The binder covered a surface on an acetyltransferase from Desulfosporosinus that was formed by one side of a helix, parts of the neighboring strands and a loop. This patch mixed charged side chains with aliphatic and aromatic ones. All structures and effects on binding described here were calculated, and none was measured.

Target sequence: MVEICYLEGGQELLEKVAPLWKSLNEHHQNASKHFSRYYNQITFAKRKEEWLKNIESGKMRIDLVHSKGSYEYIGYCVSICNQNIGEVESIFVGDAYRNMGIGRCLMQRALDWMDQQSVKTKRISVAVGNEQVLKFYQGFGFFPRSVMLEQVSEKLSNLE

Starting sequence of the helical, 76-residue minibinder: SEDDEEVTEADFDRLFAAAEAGDQAEADRLFARAARRNDRAKARGDRGAVRFLQRNLRRVIARDPGYRHFEEELFS

Here is the predicted structure of the unmutated complex.
């Protein structure tokens, strides 16, 4: 029986997120119909730079999860609160540990932290091609408000 | 298995080299291997191995606080 342990911290934990984030980014690349090139080109260094810019006027929370005795992190959640907005920036659970309630626990920990920060709005962005997780987020009260569309750089599709 | 092999000073040198090169996945793998070996050494009462492993694991944690959360598990 696997004992699952959770812990939290700030930006000092970012280096432990990096290997897991790379796995998530590969998943997004594989699932994207039109933007796999974008995910192939984005690096953790660029994503970390974006996150650290956003916390110049805010706070970062990182939750990590590991199995006892393995000494390996198997999942994470990166959250940022800035002004009145809390955002789940990235959440991941290793494939071998899916369906154990770990993702639900990571999400709840992030939302509880955002409540402690007294934010008025909580957000998460969901990559196209990963829409099956929308039911998971709906269980926490998240629903689509708008969709951002980006033009594919190769050539324009028929706009009719 | 690799976990049954002796962990030496060279393994920690490899760990530090991987971390310096930005290969966090490899550094993390080598840390976990040494940590599990420490648990096995504790379980079998090998005080020399425990002393060697824990000295080096403390050096790793001093350089990367992201491992700090394992201290209680490692050094209890």
């Amino acid at each position: 029986m696997v004992e699952i342990c959770y812990l939290e911290g700030g930006q000092e934990l970012l280096e432990k997120v990096a290997p897991l984030w790379k796995s998530l980014n590969e998943h997004h690349q594989n699932a994207s119909k039109h933007f796999s090139r974008y995910y192939n080109q984005i690096t953790f260094a660029k994503r970390k730079e974006e996150w650290l810019k956003n916390i110049e006027s805010g706070k970062m929370r990182i939750d990590l999860v590991h199995s006892k005795g393995s000494y390996e992190y198997i999942g994470y959640c990166v959250s940022i609160c800035n002004q009145n907005i809390g955002e789940v920036e990235s959440i991941f659970v290793g494939d071998a540990y899916r369906n154990m309630g770990i993702g639900r626990c990571l999400m709840q920990r992030a939302l509880d932290w955002m409540d402690q920060q007294s934010v008025k709005t909580k957000r998460i962005s969901v990559a196209v091609g990963n829409e099956q997780v929308l039911k998971f987020y709906q269980g926490f009260g998240f629903f689509p408000r708008s969709v951002m569309l980006e033009q594919v750089s190769e050539k324009l599709s028929n706009l009719e | 298995s690799e976990d049954d092999e002796e962990v030496t000073e060279a393994d920690f040198d490899r760990l530090f080299a991987a971390a310096e090169a930005g290969d966090q996945a490899e550094a993390d793998r080598l840390f976990a291997r040494a940590a599990r070996r420490n648990d096995r050494a504790k379980a079998r009462g090998d005080r020399g191995a425990v002393r060697f492993l824990q000295r080096n694991l403390r050096r790793v944690i001093a350089r990367d606080p992201g491992y700090r959360h394992f201290e209680e598990e490692l050094f209890s």

In the starting model, the binder's second and fourth helices lay around the target's Tyr71, while Asp28, Asp64 and Tyr67 of the binder met Lys16 on the target's helix. Each variant was compared with the parent sequence, meaning the best design up to that point. Mutations always refer to the binder.

Mutation of His69 to Glu was computed to be unfavorable. Both side chains, on the fourth helix, rested against the target's Leu7, and the variant even added a hydrogen bond from the binder's Glu73 to the target's His66. The contacts therefore offered no clear explanation, although a carboxylate may have been a poorer neighbor for leucine than the imidazole ring.

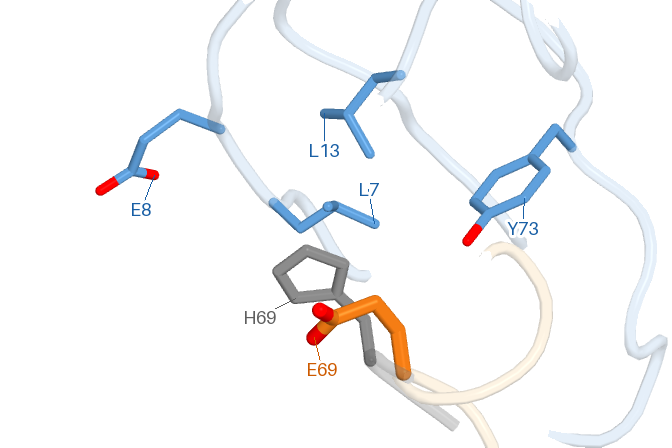
His69 to Glu near the target's Leu7, Glu8, Leu13 and Tyr73, with the old side chain in gray, the new one in orange and target residues in blue. In every panel, a dashed line is a polar contact in that particular model; the text follows the consensus of the predictions, so the two can differ.

Changing Asp39 to Trp, on the second helix, was predicted to be strongly deleterious. The aspartate had lain against the target's Tyr71 and formed a hydrogen bond with it, whereas the tryptophan made no lasting contact with the target. A bulky indole apparently could not stand in for a small hydrogen-bond acceptor at this site.

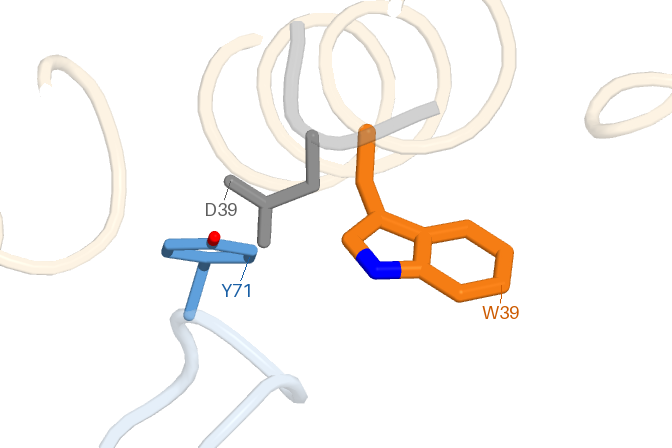
Asp39 to Trp beside the target's Tyr71.

Ala35 to Pro was also computed to be highly unfavorable. The alanine, one turn earlier on the same helix, had touched the target's Tyr71, and with proline the binder could no longer be placed reliably. Proline lacks the amide hydrogen needed within a helix and probably distorted this part of the binding face.

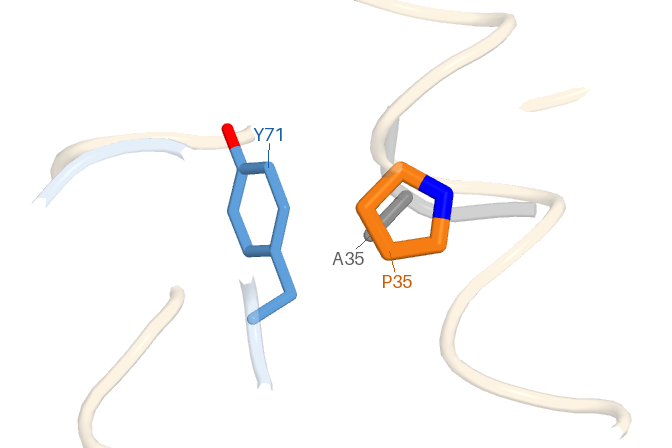
Ala35 to Pro next to the target's Tyr71.

A variant combining Phe31 to Leu with Leu74 to Glu was predicted to be severely deleterious. In the parent sequence, Phe31 on the second helix only grazed the target's Tyr71, while Leu74 on the fourth made nonpolar contact with it. The variant yielded no dependable model of the complex. A charge beside the ring or a disturbance of the binder's own packing could have been responsible, and the two mutations could not be separated.

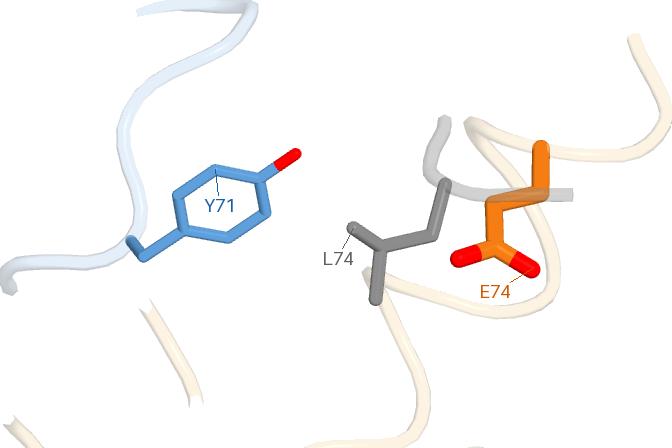
Leu74 to Glu alongside the target's Tyr71.

The prediction for Ala32 to Phe was neutral. From the second helix, the larger side chain retained contact with the target's Tyr71 and Glu72 and also reached its Tyr73. The binder's His69 gained a hydrogen bond to that tyrosine, but those made by the binder's Gly66 and Glu73 to the target's Tyr73 and Gly69, respectively, disappeared. Gains and losses seemed to cancel, and the alanine was retained.

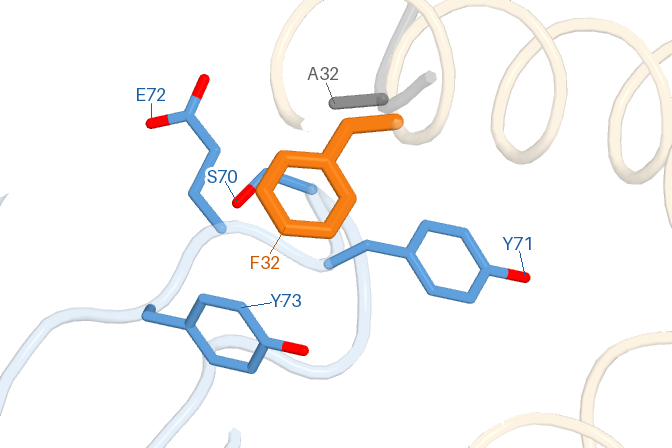
Ala32 to Phe with the target's Ser70, Tyr71, Glu72 and Tyr73.

Replacing Gly66 with Lys on the fourth helix was computed to be unfavorable. The glycine backbone had formed a hydrogen bond to the target's Tyr73; the lysine instead lay along the target's Glu15 and Lys16, and the binder's Arg36 lost contact with Tyr71. The new contacts apparently did not repay these losses, perhaps because they brought a positive charge close to Lys16.

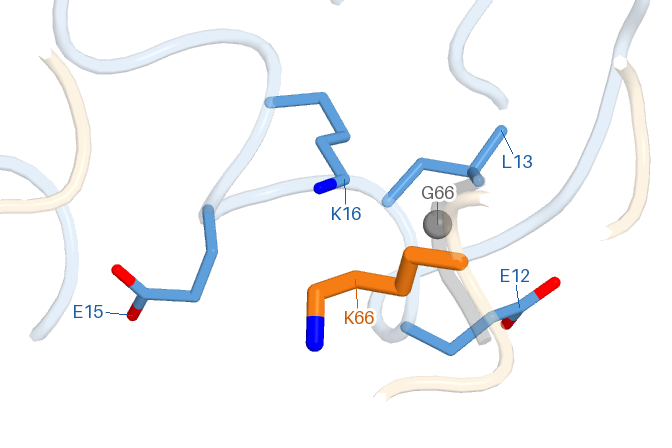
Gly66 to Lys near the target's Glu12, Leu13, Glu15 and Lys16.

Arg36 to Leu was predicted to be deleterious. Reaching from the second helix to the target's loop, the arginine had donated a hydrogen bond to the Ser70 backbone, leaned on Tyr71 and formed a salt bridge with Glu72. Leucine preserved only the contact with Tyr71, which suggested that the guanidinium group contributed something a hydrocarbon could not supply.

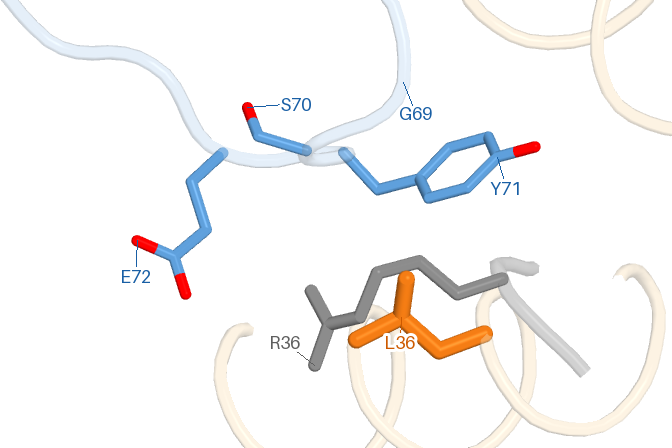
Arg36 to Leu facing the target's Gly69, Ser70, Tyr71 and Glu72.

Together, Glu73 to Tyr and Leu74 to Ala on the fourth helix were computed to be unfavorable. The glutamate had touched the target's Tyr71 and formed a hydrogen bond to the backbone of its Gly69. The new tyrosine lost that bond but spread across the target's His66, Lys68 and Tyr71, making a backbone hydrogen bond with the last. The alanine, meanwhile, scarcely reached Tyr71. Either mutation, or both, could have carried the cost.

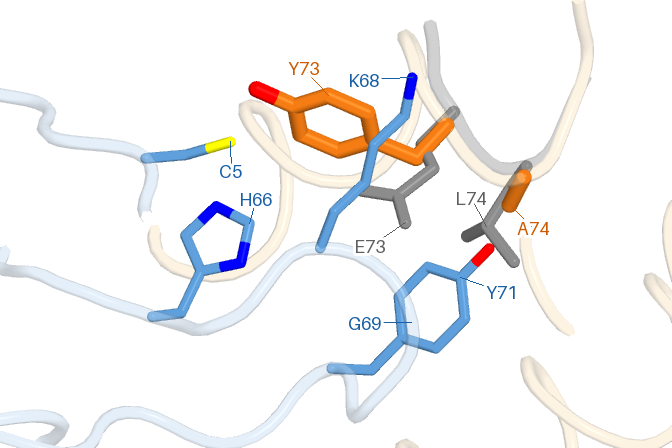
Glu73 to Tyr and Leu74 to Ala near the target's His66, Lys68, Gly69 and Tyr71.

Lengthening Asp39 to Glu was predicted to be deleterious. The glutamate kept both the hydrogen bond and the close contact with the target's Tyr71, but the binder's Arg36 no longer rested on that ring. The extra methylene may have crowded the arrangement. Taken with the tryptophan variant, this suggested that side-chain size mattered here even when charge was conserved.

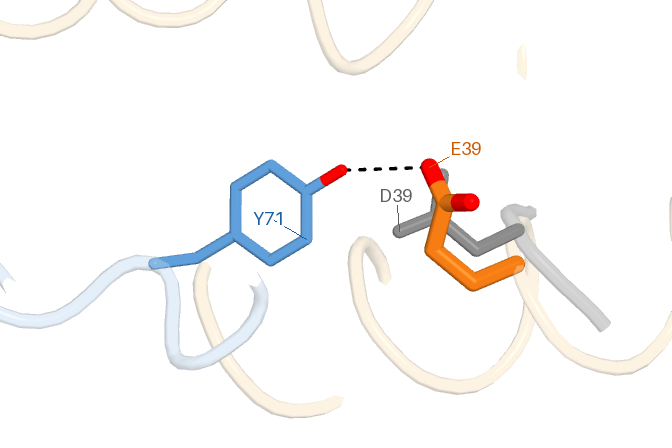
Asp39 to Glu beside the target's Tyr71.

Leu74 to Ile was predicted to be neutral, leaving the parent sequence unchanged. Both isomers lay against the target's Tyr71, so a nonpolar group of this size appeared to serve regardless of its branching. A contact between the binder's Gln24 and the target's Glu15 also appeared, as it had in several unfavorable variants, which made it a poor guide to outcome.

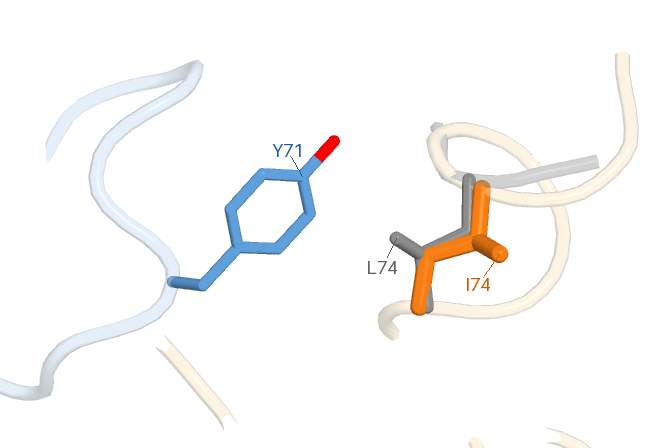
Leu74 to Ile next to the target's Tyr71.

Substitution of Tyr67 by Leu was computed to be favorable, and this variant became the parent sequence. The tyrosine, on the fourth helix, had both touched the target's Lys16 and formed a hydrogen bond with it. Leucine kept only the nonpolar contact, while the binder's Asp28 moved into closer contact with the same lysine. The methylene chain of Lys16 may have been better served by a compact aliphatic neighbor, and an exposed hydrogen bond, in competition with water, may have been worth little.

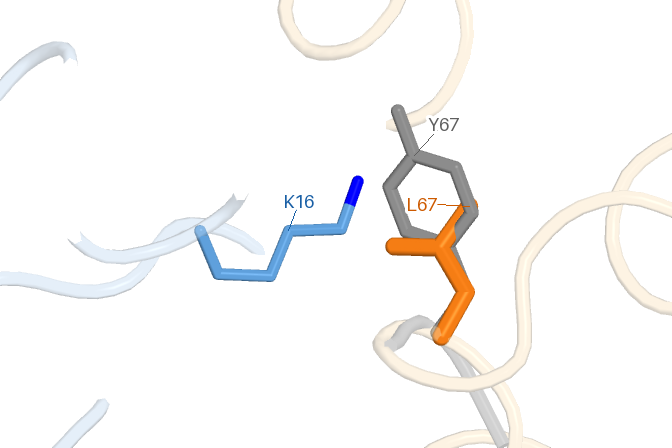
Tyr67 to Leu against the target's Lys16.

Pairing Phe31 to Leu with Asp64 to Leu was predicted to be strongly deleterious. Asp64, in the loop before the fourth helix, had formed a salt bridge with the target's Lys16, which leucine could not make, and no reliable placement of the binder emerged. Yet Phe31 to Leu had also been present in the earlier pair that gave no dependable complex. Despite its marginal contact with the target's Tyr71, Phe31 may have supported the fold, so the loss could not be assigned to the salt bridge alone.

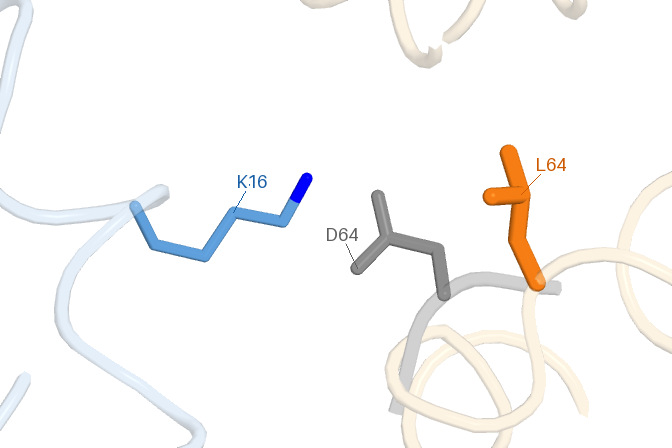
Asp64 to Leu near the target's Lys16, with the variant superimposed on the earlier design's pose.

For Ala35 to Gly, the predicted effect was neutral, and the mutation was not kept. Removing the methyl group left only a glancing contact with the target's Tyr71, while the binder's Glu73 gained one with the target's Lys68. The methyl thus seemed dispensable, supporting the inference that proline had done its damage through the helix backbone.

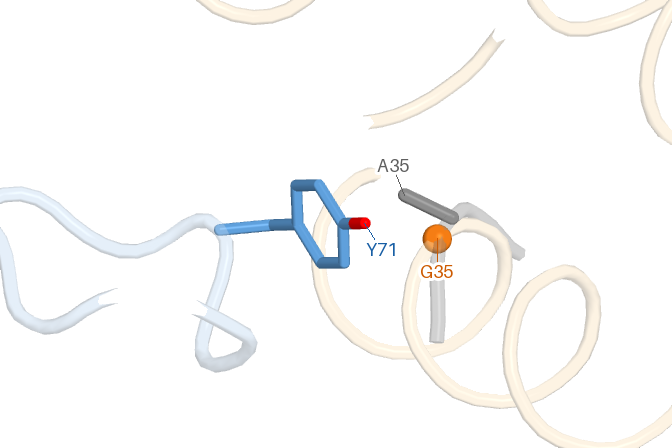
Ala35 to Gly beside the target's Tyr71.

The combination of Asp28 to Leu and Ala49 to Arg was predicted to be beneficial, and both were carried into the parent sequence. On the second helix, Leu28 gave up the aspartate's salt bridge with the target's Lys16 but stayed against that residue and extended to the target's Pro19 and Tyr73. This tyrosine also exchanged its hydrogen bond to the binder's Gly66 for one to the binder's His69, which now lay against it. Position 49, on the third helix, had no persistent target contact before or after. Wider nonpolar coverage by Leu28 was a plausible explanation, but neither mutation was tested alone.

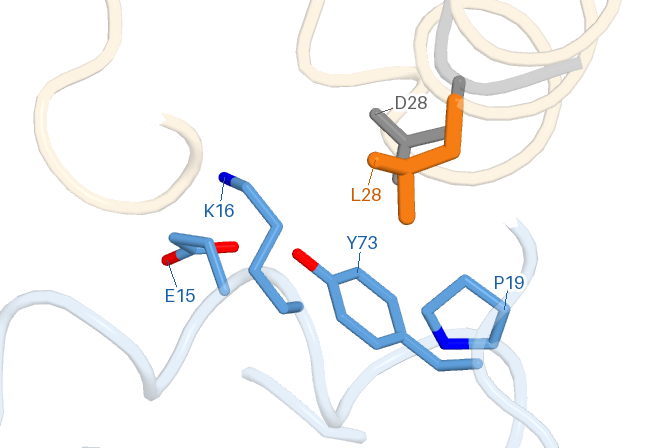
Asp28 to Leu among the target's Glu15, Lys16, Pro19 and Tyr73.

Gln24 to Phe together with Glu73 to Asn was computed to be unfavorable. On the second helix, phenylalanine touched the target's Glu15 as glutamine had. Asparagine formed a hydrogen bond with the target's Tyr71 but lost the glutamate's packing against that ring and its bond to the target's Gly69 backbone. Shorter reach at position 73 or a nonpolar ring beside an acid could each have contributed.

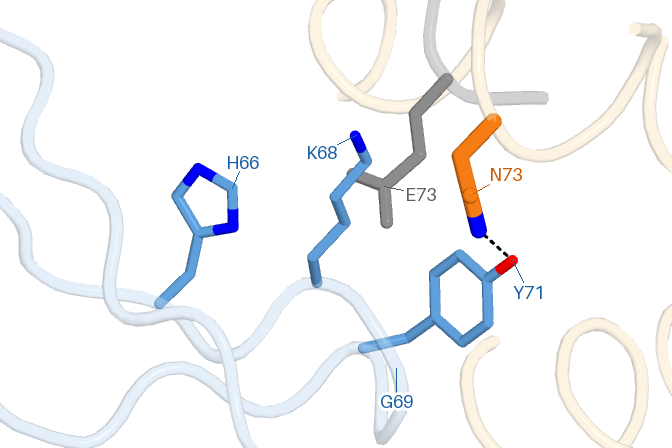
Glu73 to Asn near the target's His66, Lys68, Gly69 and Tyr71.

Mutation of Gly66 to Val was computed to be favorable and entered the parent sequence. The glycine, by then without its hydrogen bond, only skimmed the target's surface, whereas valine settled against the target's Glu12, Leu13 and Lys16. New hydrogen bonds joined the binder's Gln24 to Lys16 and its Glu73 to the target's His66. A small, uncharged side chain apparently filled a space that the long, charged lysine had not suited, although that mutation had been made in an earlier parent sequence.

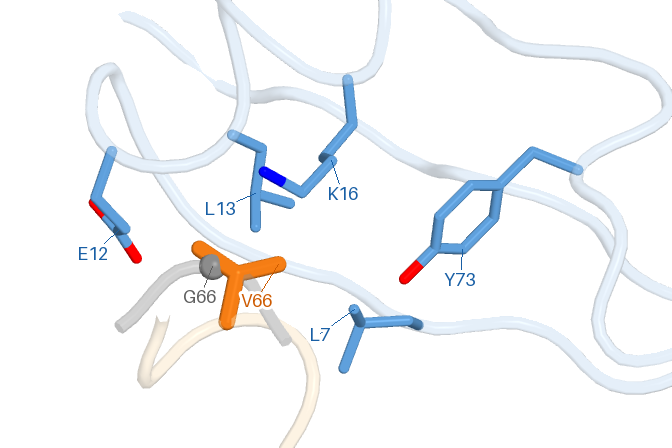
Gly66 to Val with the target's Leu7, Glu12, Leu13, Lys16 and Tyr73.

Phe70 to Lys was predicted to be severely deleterious. The phenylalanine had projected from the fourth helix to meet the target's His66, Tyr71 and Tyr73, and the variant could not be positioned with any certainty. A flexible, charged side chain was presumably a poor replacement in this cluster of aromatic rings.

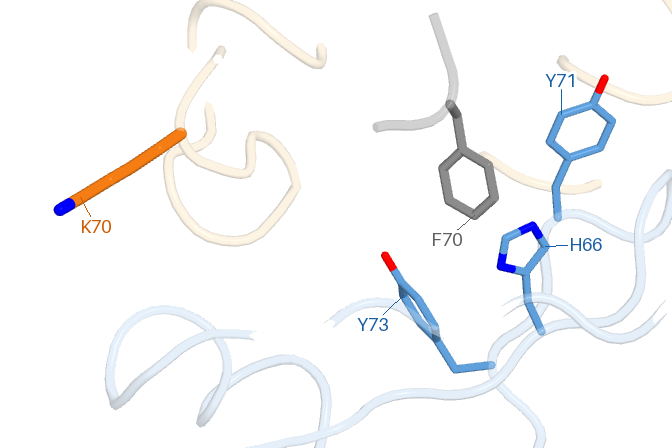
Phe70 to Lys among the target's His66, Tyr71 and Tyr73, with the variant superimposed on the earlier design's pose.

The best design overall carried Asp28 to Leu, Ala49 to Arg, Gly66 to Val and Tyr67 to Leu. It was computed to be far more favorable than the starting design, and its interface was modelled with confidence.

Final sequence: SEDDEEVTEADFDRLFAAAEAGDQAEALRLFARAARRNDRAKARGDRGRVRFLQRNLRRVIARDPVLRHFEEELFS

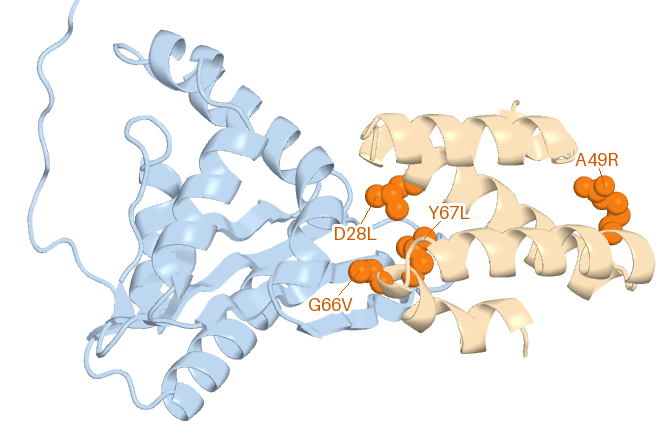
The final complex, with the target in pale blue, the binder in pale orange and side chains that differ from the start as orange spheres.

On the target's helix, the predictions favored compact aliphatic side chains around Lys16: the binder's Val66, Leu67 and, with the caveat of its paired mutation, Leu28. Polar contacts to the lysine remained through the binder's Asp64 and Gln24. On the target's loop, they favored keeping the existing fit around Tyr71, with the binder's Phe70 in the aromatic cluster, a short aspartate at 39, and an arginine at 36 to reach the target's Ser70 and Glu72. Leucine or isoleucine served at binder position 74, alanine or glycine at 35, and alanine or phenylalanine at 32.

The predictions argued against lysine at binder positions 66 and 70, glutamate at 69, proline at 35, leucine at 36 and larger residues at 39. Replacing the binder's Phe31, Asp64 or Glu73 also appeared risky, although each was changed only alongside another mutation.